Engineer: The target is a ferrous iron transporter FeoA-like domain-containing protein from Gammaproteobacteria: MKTQNITQAFPLAMASQGEWVKIDRVVGGKNLFKRLIAMGLIEETELQVLQRQKGNGIVVARGETRLALGIGMANKIMVVPIEEN

The starting antibody Fv is: VH: DVQLQESGPSLVKPSQTLSLTCSVTGDSITSYTWSWIRKFPGNRLEYMGYVSIGGVTYYNPSLKSRISITRDTSKNQYYLDLNSVTTEDTATYYCANRAAQYWGQGTLVTVSA VL: DIVLTQSPATLSVTPGNSVSLSCRASQSVDLLLHWYQQKSHESPRLLIKYASQSESGIPSRFSGSGSGTDFTLSINSVETEDFGMYFCQQSKSDPRTFGGGTKLEIK

Predicted structure:
């Protein structure tokens, strides 16, 4: 018998390679929101973690687009895990 | 495409529980955070609450003691229960994802003796 | 709660003219302000997200601007299909809230 855990949002910077996630919310000020909105990293956006880089940077796929994110930005994007689509 | 359809009674008596179902097609219910939004007579919209992908709920404080949002992943449905309704709960009820990008058609619920 | 105040409450316009609709927030919502259209007997339709980004399929005559507390939806050369209600909505803070709406009607 398996107890189903409630999944809470966690920083994108902590996602595992290969993991599918959806953006729950972004934490930060106006300038960060502007940058993330321009990159299409908004609420309900699905991402796949493609690789983790040295210094805890991360490369994600948003559809066919690949985005390299530094640890500072990735720590401010809160995600939840989702099933592959 | 994601499609949403509300269903449930159109008439509820005061003090009863209003219960609505949102049926989701075109994607798994576990892929989004799902919400209920209502529109009162006079065009005022209220964001009632949501259930997250992980099953965590948020309820508007104005409704916190009366509202419950649940889901059934095997039926790809989520639900609204609003307890102890009054005539002030008469509204058109919409299901939508949390970002309010996808909306159901809406269902009018009248609370009347 | 963040209160969104829309003005005017009603806007009468002759098709072909341009209009601007205002939404003012009681505190900063940064860029987390969205615009919806609702025609009679229809569900709301998302027009503009994050103050200025058009949703897919929205005609280019709709545009949004603003940040912080003051936001504007502009409709260039209003068409007859544009008449209806327009709502702003903020997603900065829970509970998410809507403005009281602006009714766009034929003059």
């Amino acid at each position: 018998m398996k107890t189903q855990n409630i999944t809470q949002a966690f920083p994108l910077a902590m996602a595992s390679q290969g993991e599918w996630v959806k953006i729950d919310r972004v934490v930060g000020g106006k300038n960060l929101f502007k940058r993330l909105i321009a990159m299409g990293l908004i609420e309900e956006t699905e991402l796949q973690v493609l690789q983790r880089q040295k210094g805890n940077g991360i490369v994600v796929a948003r559809g066919e687009t690949r985005l390299a994110l530094g640890i500072g930005m990735a720590n401010k994007i809160m995600v939840v895990p989702i099933e592959e689509n | 495409d994601v499609q949403l359809q509300e269903s449930g009674p159109s008439l509820v008596k005061p003090s009863q529980t209003l219960s609505l179902t949102c049926s989701v097609t075109g994607d798994s219910i576990t892929s989004y955070t799902w919400s209920w939004i209502r529109k009162f007579p006079g065009n005022r919209l209220e964001y009632m609450g949501y259930v997250s992908i992980g099953g965590v709920t948020y309820y508007n404080p104005s409704l916190k003691s009366r509202i419950s949002i649940t889901r059934d992943t095997s039926k790809n449905q989520y639900y609204l229960d609003l307890n102890s309704v009054t005539t002030e709960d008469t509204a058109t009820y919409y299901c939508a994802n949390r970002a309010a990008q996808y909306w159901g058609q809406g269902t009018l619920v009248t609370v009347s003796a | 709660d963040i209160v969104l105040t829309q003005s005017p409450a009603t806007l009468s316009v002759t098709p072909g003219n341009s209009v601007s609709l205002s939404c003012r927030a009681s505190q900063s919502v940064d860029l987390l302000l969205h615009w919806y259209q609702q025609k009679s007997h229809e569900s709301p339709r998302l027009l503009i997200k994050y103050a200025s980004q058009s949703e897919s399929g929205i005609p280019s005559r709709f545009s949004g601007s603003g940040s912080g507390t003051d936001f504007t939806l502009s409709i260039n050369s209003v068409e007859t299909e544009d008449f209806g209600m327009y709502f702003c909505q903020q997603s900065k803070s829970d509970p998410r809230t809507f403005g009281g709406g602006t009714k766009l009607e034929i003059k």

Where does it sit?

Analyst: The heavy chain meets target strand residues K22, D24 and V80 and nearby loops. The light chain covers the helical face of K30, F33, K34 and I37, and both reach E43. Numbering is sequential along each chain; antibody residues are marked heavy or light, and the rest are the target's. All structures and outcomes here are computed, not measured.

Engineer: Does heavy S31Q/light L31V make a better or a worse binder?

Analyst: A far worse one, by prediction. In the template, our best design so far, heavy S31 in CDR-H1 makes a backbone hydrogen bond to K22, and light L31 in CDR-L1 rests against K34 and I37. The variant has no reliable pose, and either swap could be responsible.

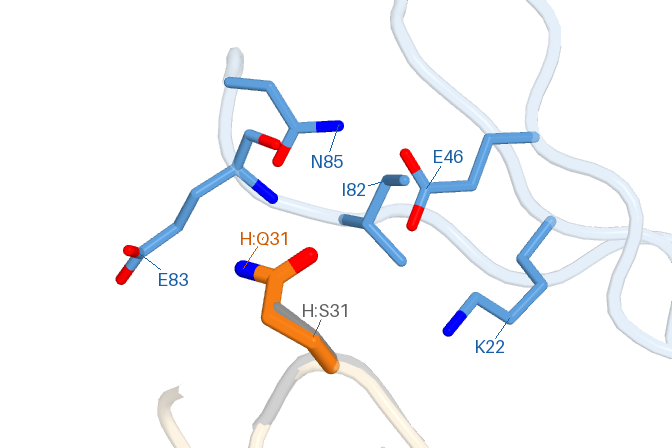
Heavy S31Q near target K22, E46 and I82, with the old side chain gray, the new one orange and target residues blue. Dashes in these pictures mark polar contacts in a single prediction; only those that persist from model to model count as bonds in the text.

Engineer: Is light L31F alone stronger or weaker than the template?

Analyst: Much weaker, the model says, with no settled pose. A rigid ring may not fit where leucine meets K34 and I37.

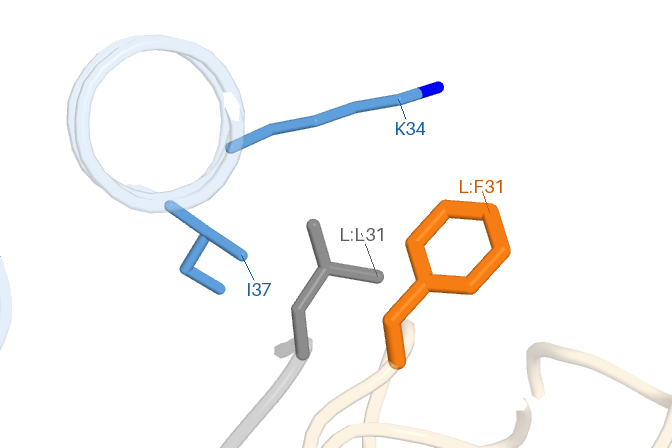
Light L31F beside target K34 and I37.

Engineer: How does heavy D27S/I53Q compare?

Analyst: It probably underperforms. Heavy D27 has no steady contact, while heavy I53 in CDR-H2 lies against K22, V80 and I82. The new pose is uncertain, but putting a polar amide on that greasy patch is the likelier cost.

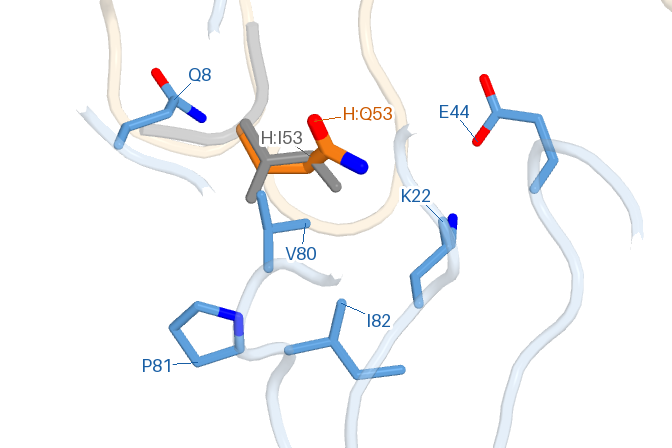
Heavy I53Q near target K22, V80 and I82.

Engineer: Is light D30E a stronger binder?

Analyst: No, it is predicted to be weaker. Light D30 in CDR-L1 leans on K30 and F33. Glutamate keeps the charge and adds length, which may carry it into an awkward spot, though no dependable pose shows this.

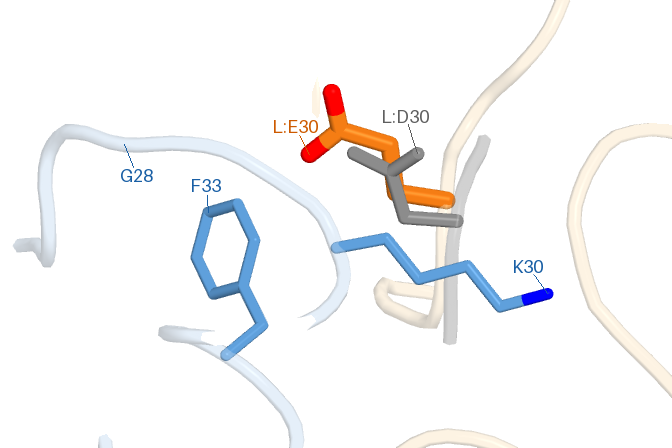
Light D30E near target K30 and F33.

Engineer: Does binding survive heavy V56T/light Q53L intact?

Analyst: Yes, and it improves in the model, so this becomes the template. Heavy 56 in CDR-H2 still grazes I6 and Q8, though no longer T7. Light 53 in CDR-L2 only brushes I37 before and after. These faint contacts don't explain the gain.

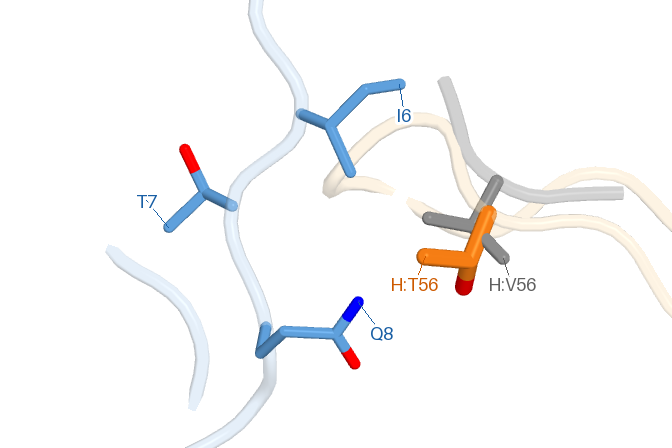
Heavy V56T beside target I6, T7 and Q8.

Engineer: Should I expect heavy N97V/light L53F/light R96D to boost binding?

Analyst: No, expect a steep decline. Valine cannot make the side-chain hydrogen bond heavy N97 offers E44, and light R96 in CDR-L3 trades a salt bridge with E43 for a like charge. Both are plausible causes, but without a credible pose I can't separate them from the added ring near I37.

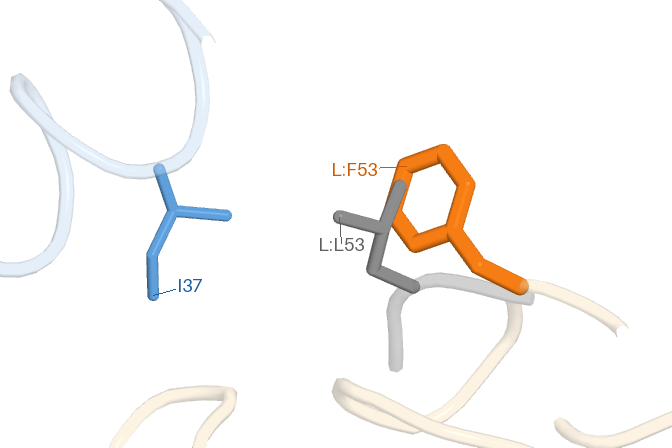
Light L53F near target I37.

Engineer: Is heavy R98K/heavy A99S/light L53V better or worse?

Analyst: Better, as modelled, and all three swaps enter the template. In CDR-H3, heavy K98 keeps arginine's hydrogen bond to the D24 backbone and its salt bridges with D24 and E43. Heavy A99 only skims E43 and E44, whereas serine hydrogen-bonds to E44 through backbone and side chain. Light V53 still just brushes I37. The serine bonds may help, but no swap is isolated.

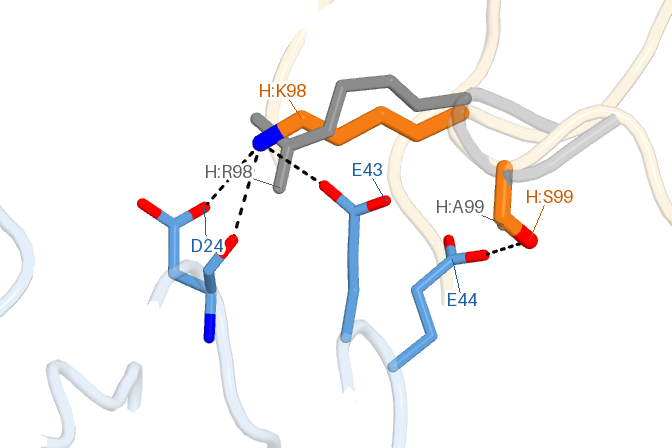
Heavy R98K/A99S with target D24, E43 and E44.

Engineer: Which describes light D30Y, stronger or weaker?

Analyst: Stronger, by prediction, and it is carried forward. Tyrosine keeps contact with K30 and F33 and extends to G29. Its broad ring probably covers the exposed glycine backbone and neighboring phenylalanine better than a small acid can.

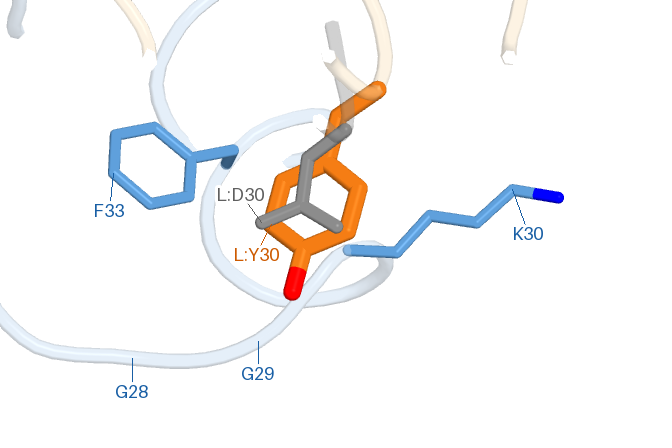
Light D30Y with target G29, K30 and F33.

Engineer: Evaluate heavy S31N/heavy Y32H/light Y30W.

Analyst: It probably matches the template, which stays. Heavy N31 keeps the K22 bond, touches I82 and hydrogen-bonds to the E83 backbone. Heavy H32 bonds to K22, which tyrosine only grazes, and light W30 covers the same residues as before. However, heavy K98 loses its D24 salt bridge, heavy S99 leaves E43, and heavy D27 approaches the like-charged E46. Gains and losses may cancel.

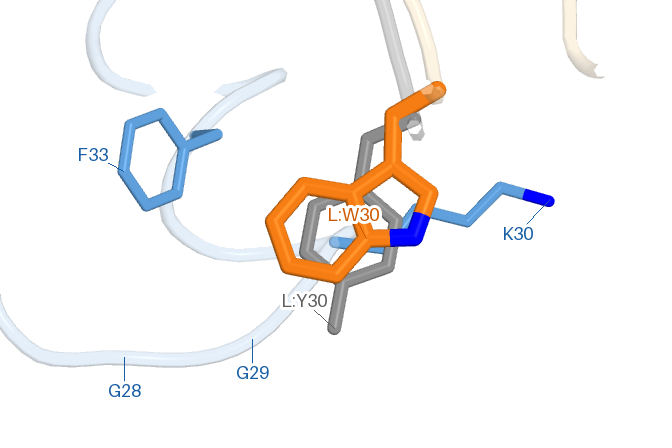
Light Y30W with target G29, K30 and F33.

Engineer: Is heavy S31R/T56V stronger than the template?

Analyst: Yes, the prediction is stronger, and both swaps are kept. Heavy R31 retains the backbone bond to K22, while its long, positive side chain adds a salt bridge with E46 and a hydrogen bond to the E83 backbone. Heavy 56 returns to valine, lightly touching I6, T7 and Q8. Arginine is the likelier contributor, though the two change together.

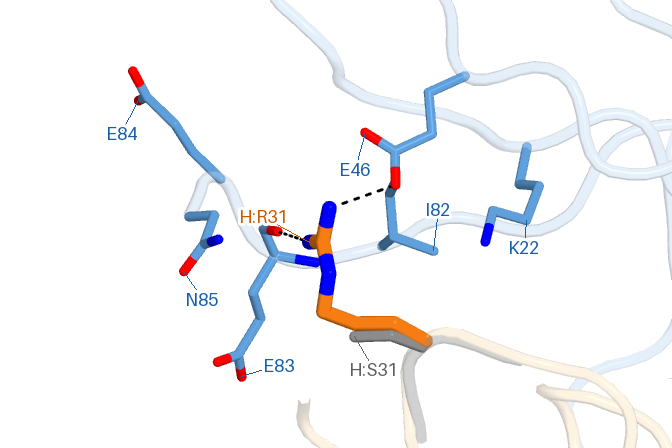
Heavy S31R with target K22, E46 and E83.

Engineer: Does binding hold up under heavy T33V/light Y30R/light Y50F?

Analyst: No, predicted binding weakens sharply, and the pose is unresolved. Heavy T33 loses a hydroxyl near D24 and E44, as does light Y50, which lies against I37 and I42 from CDR-L2. Light R30 replaces the ring with a positive charge near K30. Repulsion is possible, but any of these could contribute.

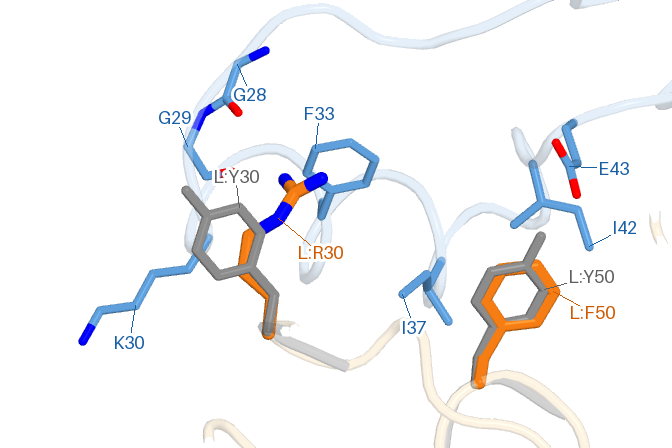
Light Y30R/Y50F laid onto the template's pose, near target K30, F33, I37 and I42.

Engineer: Should I expect a boost from heavy S99T/light Y30L?

Analyst: No, expect a decline. Heavy T99 touches E43 and E44 but lacks serine's hydrogen bonds, and heavy N97 loses its E44 bond too. Light L30 still reaches G29, K30 and F33, without a flat ring. Either the lost bonds or the smaller surface could matter.

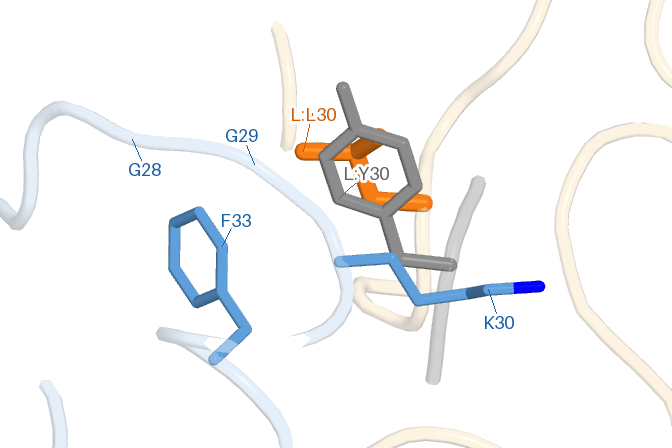
Light Y30L with target G29, K30 and F33.

Engineer: Does heavy I53V/S99N make it better or worse?

Analyst: Worse, in the model. The shorter heavy V53 keeps V80 but lets go of K22 and I82, and heavy N99 only skims E43 and E44. Heavy T33 picks up hydrogen bonds to E44, apparently not enough when heavy N97 also loses its E44 bond and heavy K98 its D24 salt bridge.

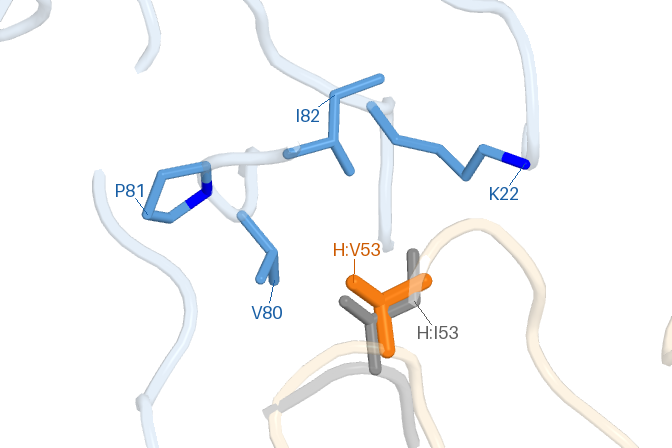
Heavy I53V near target K22, V80 and I82.

Engineer: Is heavy R31T/heavy S99T/light L31M stronger or weaker?

Analyst: Neither; predicted binding is equivalent, and the template stays. Heavy T31 keeps the K22 bond but gives up E46 and E83, and heavy T99 loses the E44 bonds. Meanwhile heavy T33 gains a backbone bond to E44, and light M31 adds K30 and F33 to its contacts with K34 and I37. Flexible methionine may spread along the helix and offset the losses.

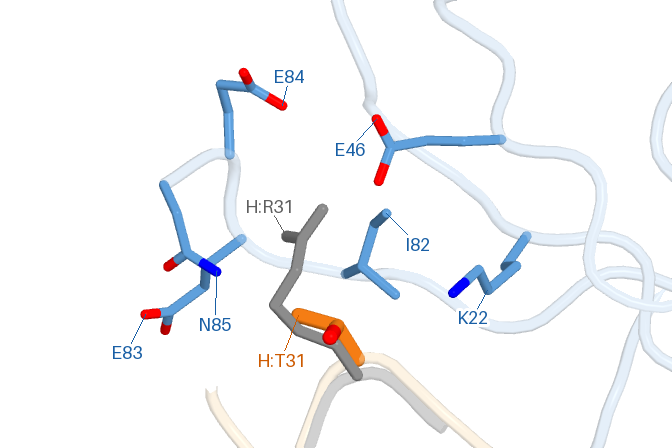
Heavy R31T near target K22, E46 and E83.

Engineer: How does light L32F/Y50W compare?

Analyst: It probably underperforms by a wide margin. Light F32 still meets F33, and light W50 keeps I37 and I42 while reaching E43, which heavy S99 leaves and heavy K98 now touches. These contacts hardly explain the drop; the larger rings may crowd the interface.

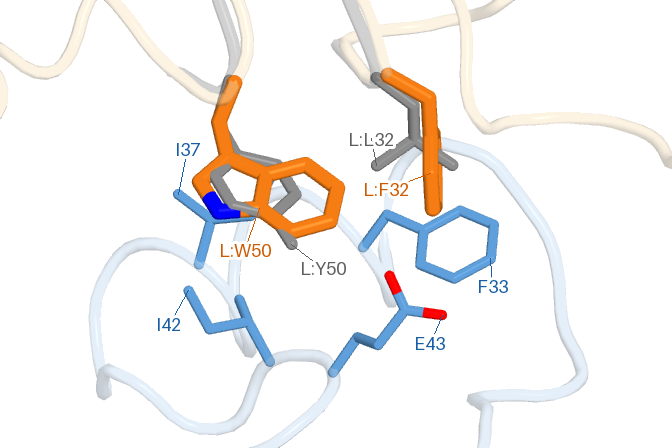
Light Y50W/L32F with target F33, I37, I42 and E43.

Engineer: Is heavy K98R/light Y30D a stronger binder?

Analyst: No, weaker by prediction. Heavy R98 keeps the D24 bonds and adds a salt bridge with E43 that lysine lacks in this template. Light D30 touches only K30, giving up G29 and F33. Since tyrosine alone is favored over aspartate there, losing the ring is the likelier cause.

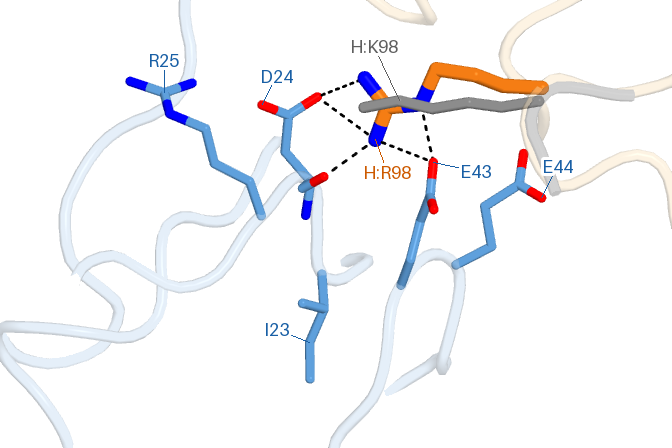
Heavy K98R with target D24 and E43.

Engineer: Does binding survive heavy R31V/G54I?

Analyst: No, it weakens greatly in the model. Heavy V31 keeps only the K22 bond. Heavy G54 in CDR-H2 hydrogen-bonds backbone to backbone with T7; isoleucine loses that bond and presses against T7 and Q8. Heavy R31T sheds the same E46 and E83 contacts in a comparable design, so I suspect the bulk replacing glycine holds the backbones apart.

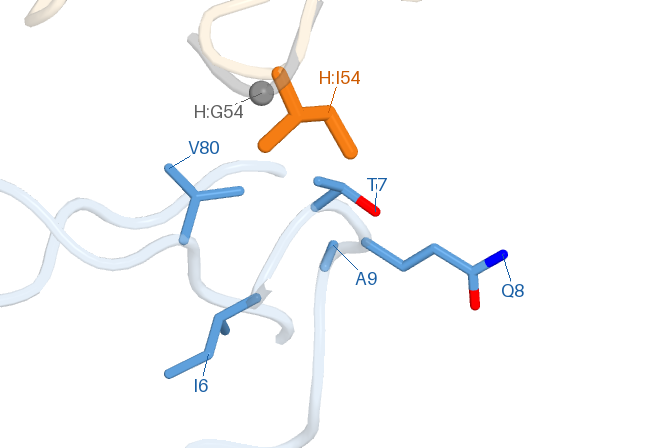
Heavy G54I beside target T7 and Q8.

Engineer: Should I expect heavy I53L/light S91Y to boost binding?

Analyst: No, expect a large decline, with no trustworthy pose. Leucine moves the branch point of the side chain facing K22, V80 and I82. Light S91 in CDR-L3 just grazes E43, and tyrosine may not fit there. Neither can be singled out.

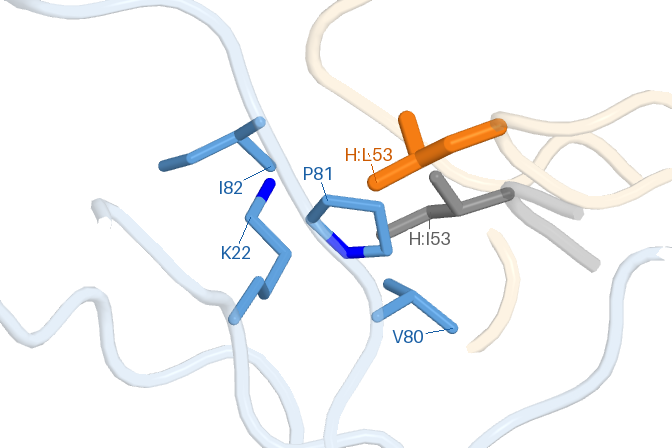
Heavy I53L near target K22, V80 and I82.

Engineer: Which design is best overall?

Analyst: The one with heavy S31R/R98K/A99S and light D30Y/Q53V. It has a confidently modelled interface and is predicted to bind far better than the start: VH: DVQLQESGPSLVKPSQTLSLTCSVTGDSITRYTWSWIRKFPGNRLEYMGYVSIGGVTYYNPSLKSRISITRDTSKNQYYLDLNSVTTEDTATYYCANKSAQYWGQGTLVTVSA VL: DIVLTQSPATLSVTPGNSVSLSCRASQSVYLLLHWYQQKSHESPRLLIKYASVSESGIPSRFSGSGSGTDFTLSINSVETEDFGMYFCQQSKSDPRTFGGGTKLEIK

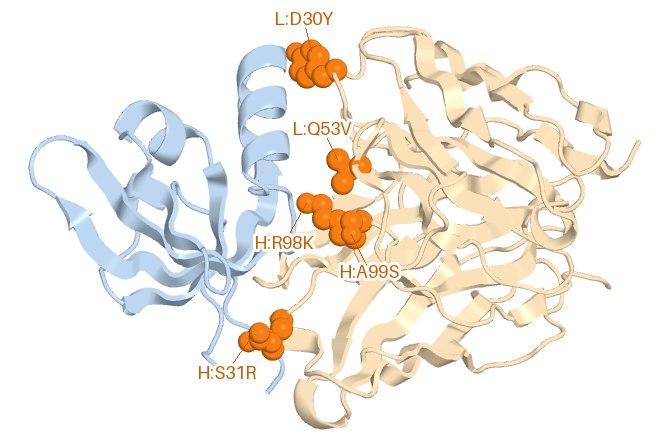
The whole final complex, with the target pale blue, the binder pale orange and side chains that differ from the start as orange spheres.

Engineer: What does this target want from a binder?

Analyst: The predictions favor positive and hydrogen-bonding groups at its acidic residues: heavy R31 at E46, heavy K98 at D24, light R96 at E43, and heavy N97 and S99 at E44. Heavy 31 and 99 can change without net loss when paired with light M31. Heavy I53 suits the patch around V80, and heavy G54 lets the backbone meet T7.

On the helical face, they favor an aromatic ring at light 30, the clearest single-swap gain, flexible aliphatic side chains at light 31 and 32, and tyrosine at light 50. They argue against an acid at light 30 or a ring at light 31. With less certainty, because these swaps come in combinations, they also disfavor reversing the charge at light 96, replacing heavy I53, and adding bulk at heavy 54 or light 32, 50 and 91.